The binder covered a patch of bacterial phospholipase D where loops and helices meet, a surface that mixes aromatic and aliphatic side chains with charged ones. All structures and binding changes described here were predicted by a computational model, and none was observed experimentally.

Target sequence: MRKLIFALTFAMVMPVMAGQPPEIVVGFSPSTSHDAQNNVLSIINSARHSLDVAAYLFTSKPIAIALLNARQRGVSVRVVADKKANSDRYTAATFLANHHIPVRLDGHYATMHNKFIVADRRSVETGSFNYTISADKHNAENALLIRNAPELAAKYQQEFNRLWNESRPLNHHD

Starting minibinder, 67 residues: MTESERIDRVVDKLFRIYRRARARLGDDEELANLVFLAREDLVEENPEVKDEDEALRRFFELVREAQ

Co-folded model of the target and the binder:
Amino acid sequence: MRKLIFALTFAMVMPVMAGQPPEIVVGFSPSTSHDAQNNVLSIINSARHSLDVAAYLFTSKPIAIALLNARQRGVSVRVVADKKANSDRYTAATFLANHHIPVRLDGHYATMHNKFIVADRRSVETGSFNYTISADKHNAENALLIRNAPELAAKYQQEFNRLWNESRPLNHHD
Amino acid sequence: MTESERIDRVVDKLFRIYRRARARLGDDEELANLVFLAREDLVEENPEVKDEDEALRRFFELVREAQ
């Protein structure tokens, strides 16, 4: 009598890999742990491929240095900022431009009042927090950090591109 | 001391830094980088100054007048 050896081929059950859900963290200022500023620094410091920054007031040294460090890591960094708020030569915008980060000024509105960052076409930082020391220390602000939200990031990326395409490089006359 | 007097003290410090740096460097780009870094350090060192934007406006006016 031949014994039928039934070789049960155990198919390795691959886990169903759901896409990573969005991670959402809010930070408020002022706070002793600098929660709002840390949300801004966190999206910049974790970026691997691209950072697109839309800013109203941009005077913060720690945020400007974080963007420069991202560029030194090989991240593609772009900044669009309000023209009136950032036209003076001793600004973070000028500092970044002097370090070869593409910076454009938008003069098409009474105020280009956005404060958002798109990272890696996947993450967004937004809220009321201008990129200033006052936003960290003296103002009541929120900074909302949304990670792993590519559909939302695509919408913010479209708005950034609209602002970027209408804006002029720093030191452009008029 | 009033807020305006506190602002003027910070502005006077920054303007002295600016003048010394301009005499040494002369270059608008390197001068601009140094002044940006110095102003942020002075803002951090002088937390009693509440209206940082007014301090910057007064500083830029002094710079324009000195040119």

The binder's second helix lay across target Lys61, Tyr90 and Phe95, while its third helix reached target Asp88, Tyr90 and Ser134. Each mutant was made from the best design so far and compared with it.

The first mutant had proline in place of binder Glu29, which rested against target Asn98. The predicted effect on binding was nil. Pro29 hydrogen-bonded to that asparagine through its backbone, while binder Phe36 lost contact with target Tyr90. Proline often fits at the start of a helix, which may explain the tolerance. The starting design was retained.

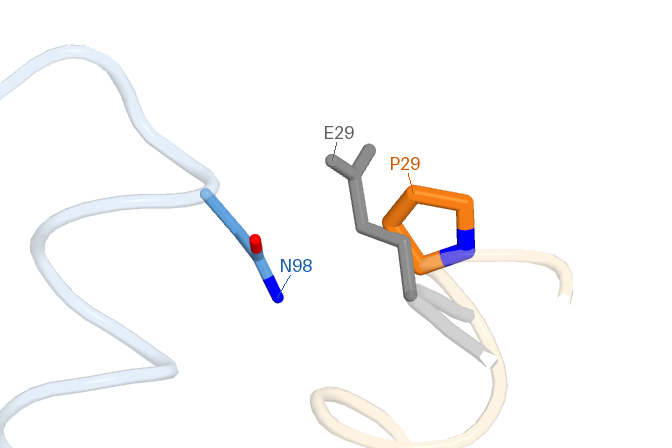
Proline in place of binder Glu29 beside target Asn98, with the old side chain gray, the new one orange and the target blue. Only one of the repeated predictions is pictured each time, with dashes for its possible hydrogen bonds; the discussion ignores those that don't recur across predictions.

Next came tryptophan in place of binder Leu37, a second-helix residue touching target Lys61 and Phe95. Modelled with the target, this mutant seemed a weaker binder and was dropped. It had no reliable pose, but the indole may have been too bulky for the space leucine occupied.

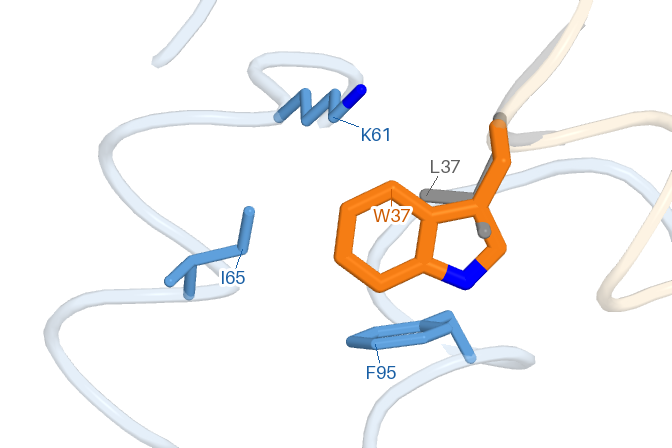
Tryptophan in place of binder Leu37, with target Lys61, Ile65 and Phe95.

On the third helix, glutamine went in place of binder Asp53, which had no consistent contact with the target. The complex was predicted to form more readily. Gln53 lay against target Leu57, and target Thr59 gained a hydrogen bond from binder Glu52 while losing contact with binder Arg39. A longer, uncharged side chain probably suited the nonpolar leucine better than a carboxylate did. This substitution was carried forward.

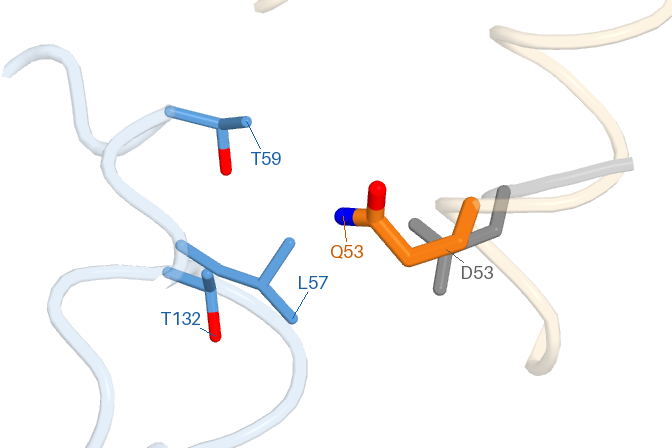
Glutamine in place of binder Asp53, with target Leu57, Thr59 and Thr132.

Serine in place of binder Leu31, which only grazed target Tyr90, gave a worse predicted binder and was discarded. No dependable pose emerged, and so marginal a contact hardly explains the loss. The leucine may have supported the binder's own fold, which a small polar residue would do poorly.

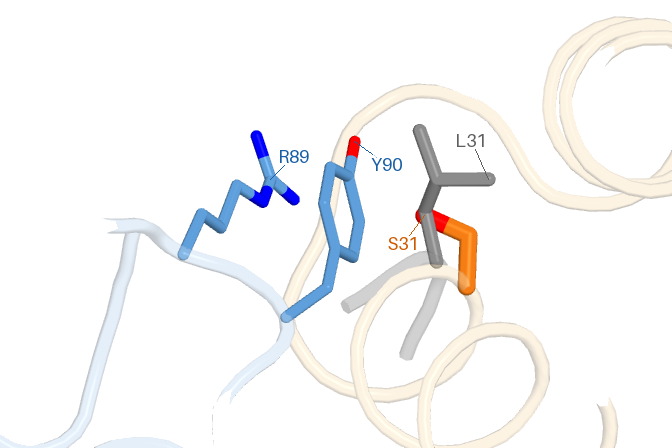
Serine in place of binder Leu31, near target Arg89 and Tyr90.

Another mutant put tryptophan in place of binder Glu29, the neighbor of target Asn98. Computed binding worsened, so glutamate stayed. The mutant could not be placed with confidence. Since proline had been tolerated, the large ring was a likelier cause than the missing charge.

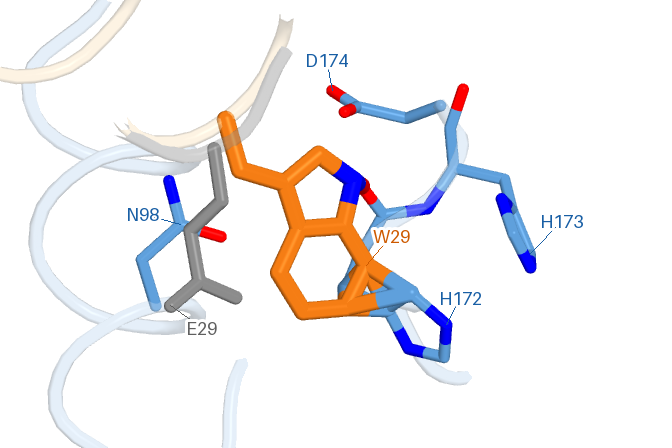
Tryptophan in place of binder Glu29, with target Asn98, His172, His173 and Asp174.

Threonine was then tried in place of binder Phe36, whose ring sat among target Lys61, Ala64, Tyr90, Thr91, Ala92 and Phe95. For predicted binding this was very harmful, and it was rejected. The model found no convincing arrangement for the complex. A short, partly polar side chain presumably could not fill the space the ring had left.

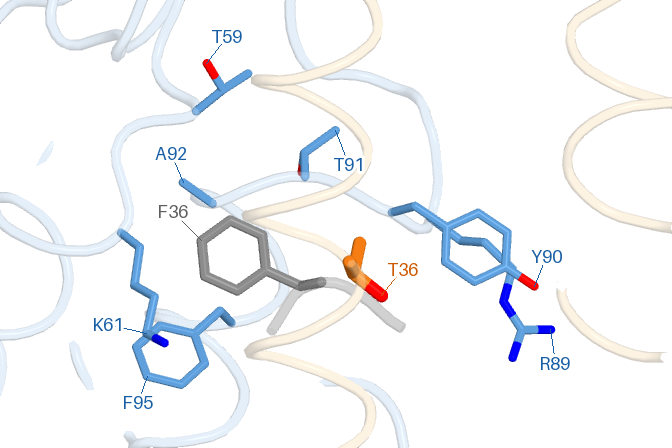
Threonine in place of binder Phe36, among target residues including Lys61, Tyr90, Ala92 and Phe95.

Arginine in place of binder Glu29, still alongside target Asn98, had no appreciable effect on modelled binding. Arg29 kept that contact, although binder Ala32 parted from target Arg89 and binder Val63 from target Tyr90. Charge apparently mattered little at this position, and the best design so far was unchanged.

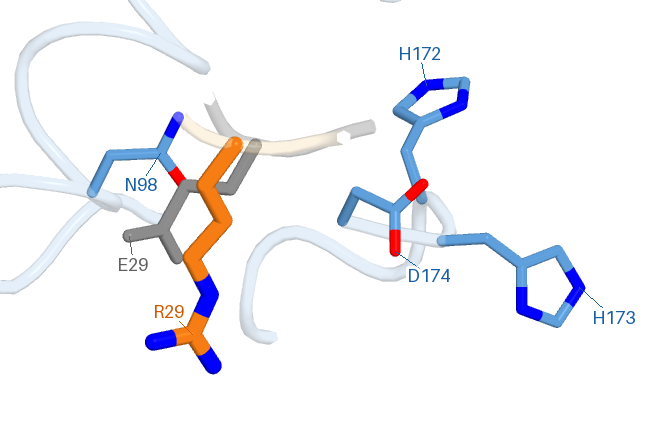
Arginine in place of binder Glu29, with target Asn98, His172, His173 and Asp174.

The next mutant carried isoleucine in place of binder Glu44, which formed a salt bridge with target Lys137. In the model it seemed no different as a binder, and it was not kept. Ile44 leaned on target Ile133 instead, and binder Ala32 lost touch with target Arg89. The new nonpolar contact may have roughly repaid the lost ion pair.

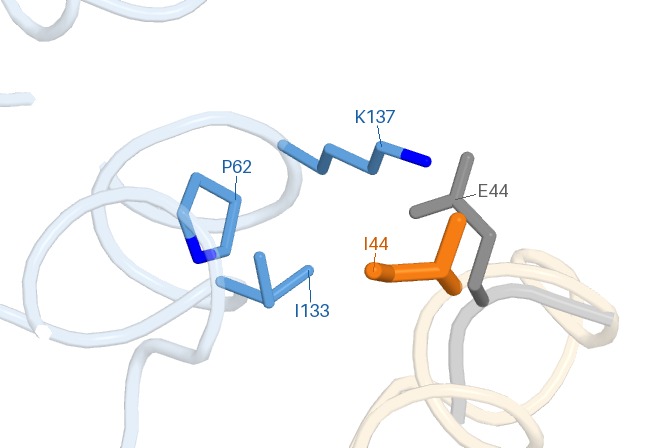
Isoleucine in place of binder Glu44, with target Pro62, Ile133 and Lys137.

With arginine in place of binder Leu56, a third-helix residue that just brushed target Thr59, the complex was expected to form more readily. Arg56 packed against target Thr59, hydrogen-bonded to the backbone of target Ala85 and made a salt bridge with target Asp88. Binder Glu52 also settled against target Ser134, while binder Tyr18 and Phe60 came away from target Tyr90, and binder Ala32 from target Arg89. Arginine's reach and positive charge probably let it engage polar partners unavailable to leucine. It joined the best design so far.

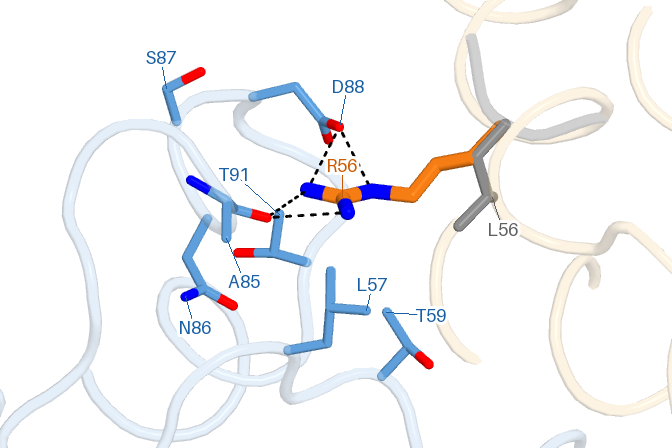
Arginine in place of binder Leu56, with target residues including Thr59, Ala85 and Asp88.

Aspartate in place of binder Glu40, which lay against target Thr59 and Lys61, brought no change in predicted binding. Asp40 hydrogen-bonded to the backbone of target Lys61 and touched both that residue and target Ile133. The shorter acid seemed to trade one adequate set of contacts for another, and glutamate remained.

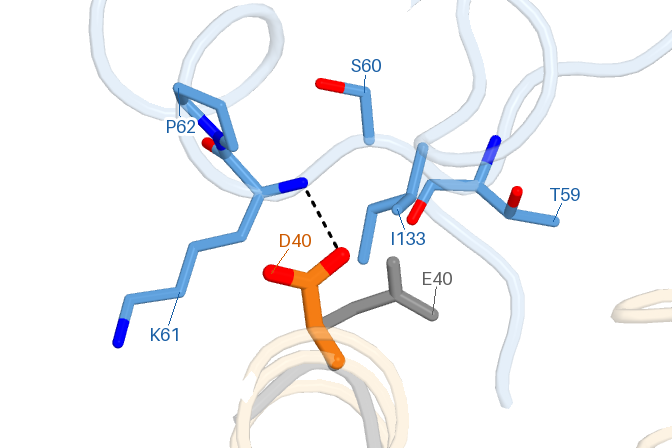
Aspartate in place of binder Glu40, with target residues including Thr59, Lys61 and Ile133.

Then came valine in place of binder Phe60, which at this stage touched only target Asp88. Computed binding improved greatly, and the substitution was kept. Val60 contacted both Asp88 and Tyr90 of the target. The smaller side chain may have let the third helix sit more comfortably against this loop, though the restored tyrosine contact alone hardly accounts for so large a gain.

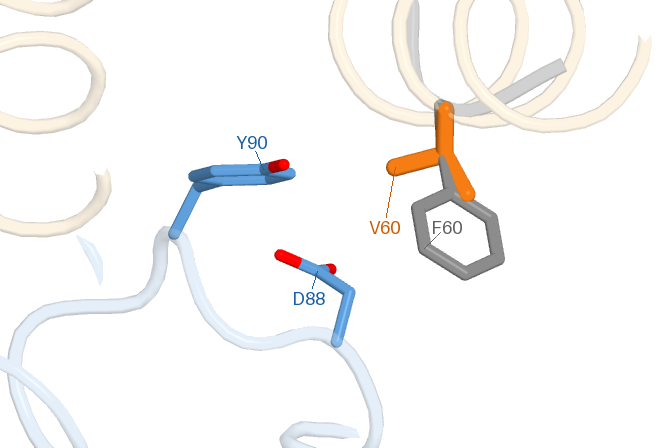
Valine in place of binder Phe60, with target Asp88 and Tyr90.

One mutant combined four binder substitutions: threonine in place of Asp28, proline in place of Glu29, leucine in place of Val43 and leucine in place of Gln53. Asp28, in a loop, had hydrogen-bonded through its backbone to target Arg89, and the others had touched target Asn98, Ile133 and Leu57, respectively. For predicted binding the combination was beneficial, and all four were carried forward.

Thr28, Leu43 and Leu53 kept their predecessors' contacts, Pro29 only skimmed target Arg89 and Asn98, and binder Glu52 lost a contact with target Ile133 that had appeared with Val60. The leucines may have matched their nonpolar partners better, but no single substitution can be credited. Proline alone had been neutral in the starting design.

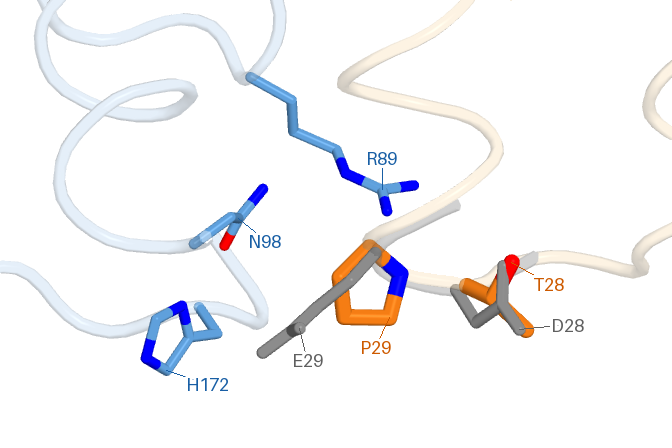
Proline in place of binder Glu29 and threonine in place of binder Asp28, with target Arg89, Asn98 and His172.

Phenylalanine in place of binder Leu53, which rested on target Leu57, was predicted to be neither favorable nor unfavorable. The ring kept that contact and also reached target Thr132, while binder Ala32 lost target Arg89. Leucine probably covered the useful nonpolar surface already, and it stayed.

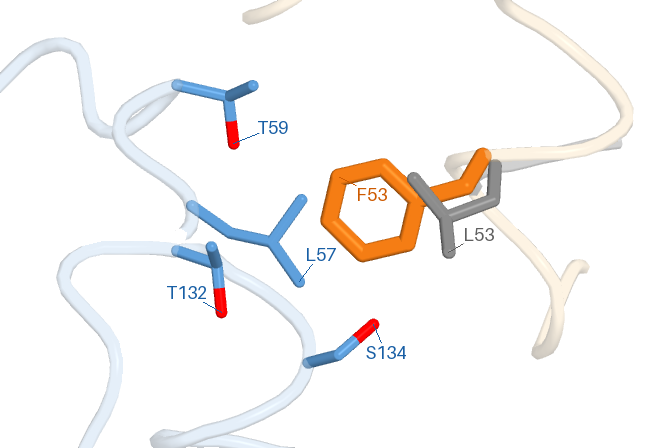
Phenylalanine in place of binder Leu53, with target Leu57, Thr59, Thr132 and Ser134.

Asparagine went in place of binder Glu40, still in contact with target Thr59 and Lys61. The modelled mutant seemed to bind about as well and was not adopted. Asn40 hydrogen-bonded to the backbones of both residues and touched target Lys61 and Ile133, while binder Phe36 gained contacts with target Ser60 and Ala64. The added contacts brought no evident advantage, and a negative charge appeared dispensable here.

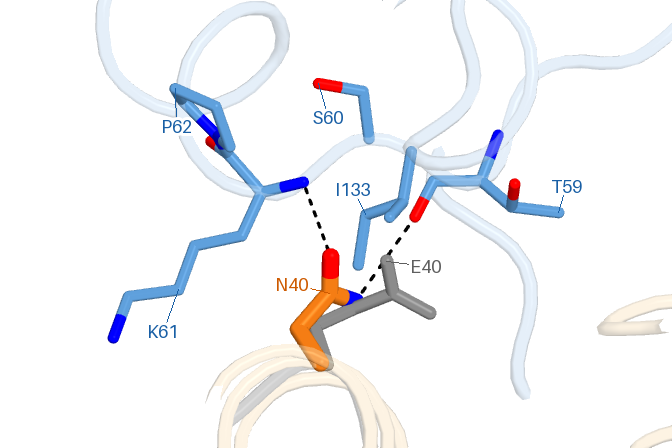
Asparagine in place of binder Glu40, with target residues including Thr59, Lys61 and Ile133.

Leucine was tried in place of binder Phe36, now surrounded by target Thr59, Lys61, Tyr90, Thr91, Ala92 and Phe95. The prediction was a far worse binder, so phenylalanine was retained. There was no trustworthy pose to inspect. With both leucine and threonine faring badly, the site probably required the size and flat shape of the ring as well as its hydrophobicity.

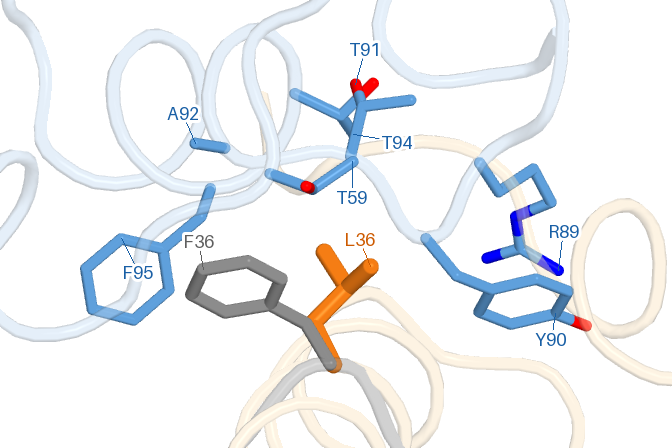
Leucine in place of binder Phe36, laid onto the earlier design's pose, with target residues including Tyr90, Ala92 and Phe95.

The best design overall differed from the start by Thr28, Pro29, Leu43, Leu53, Arg56 and Val60. It was predicted to bind far better, with a confidently modelled interface.

Final sequence: MTESERIDRVVDKLFRIYRRARARLGDTPELANLVFLAREDLLEENPEVKDELEARRRFVELVREAQ

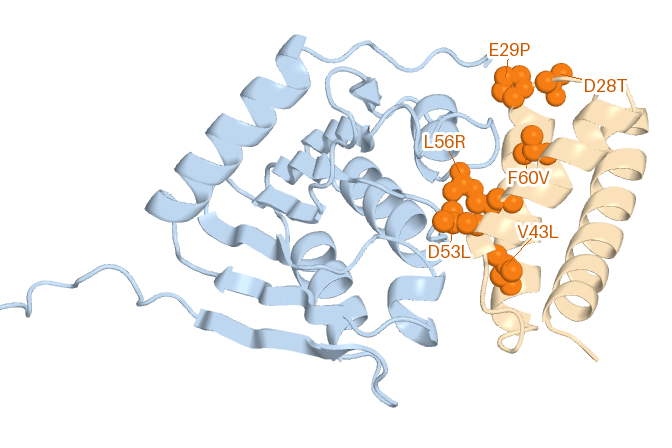
The whole final complex, with the target pale blue, the binder pale orange and the side chains that differ from the start as orange spheres.

Against this target, the predictions favored a binder anchored by Phe36, set between target Lys61, Tyr90 and Phe95, with Leu37 beside it and Leu31 preserved. On the binder's third helix they favored an uncharged residue at 53 against target Leu57, arginine at 56 reaching target Asp88 and the Ala85 backbone, and compact valine over phenylalanine at 60, next to target Tyr90.

Binder positions 40 and 44 were more forgiving: an acid or an amide served at 40, and either a salt bridge or a nonpolar contact at 44. Position 29 accepted glutamate, proline or arginine. The predictions argued against tryptophan at 29 or 37, serine at 31 and, above all, a smaller nonaromatic side chain at 36.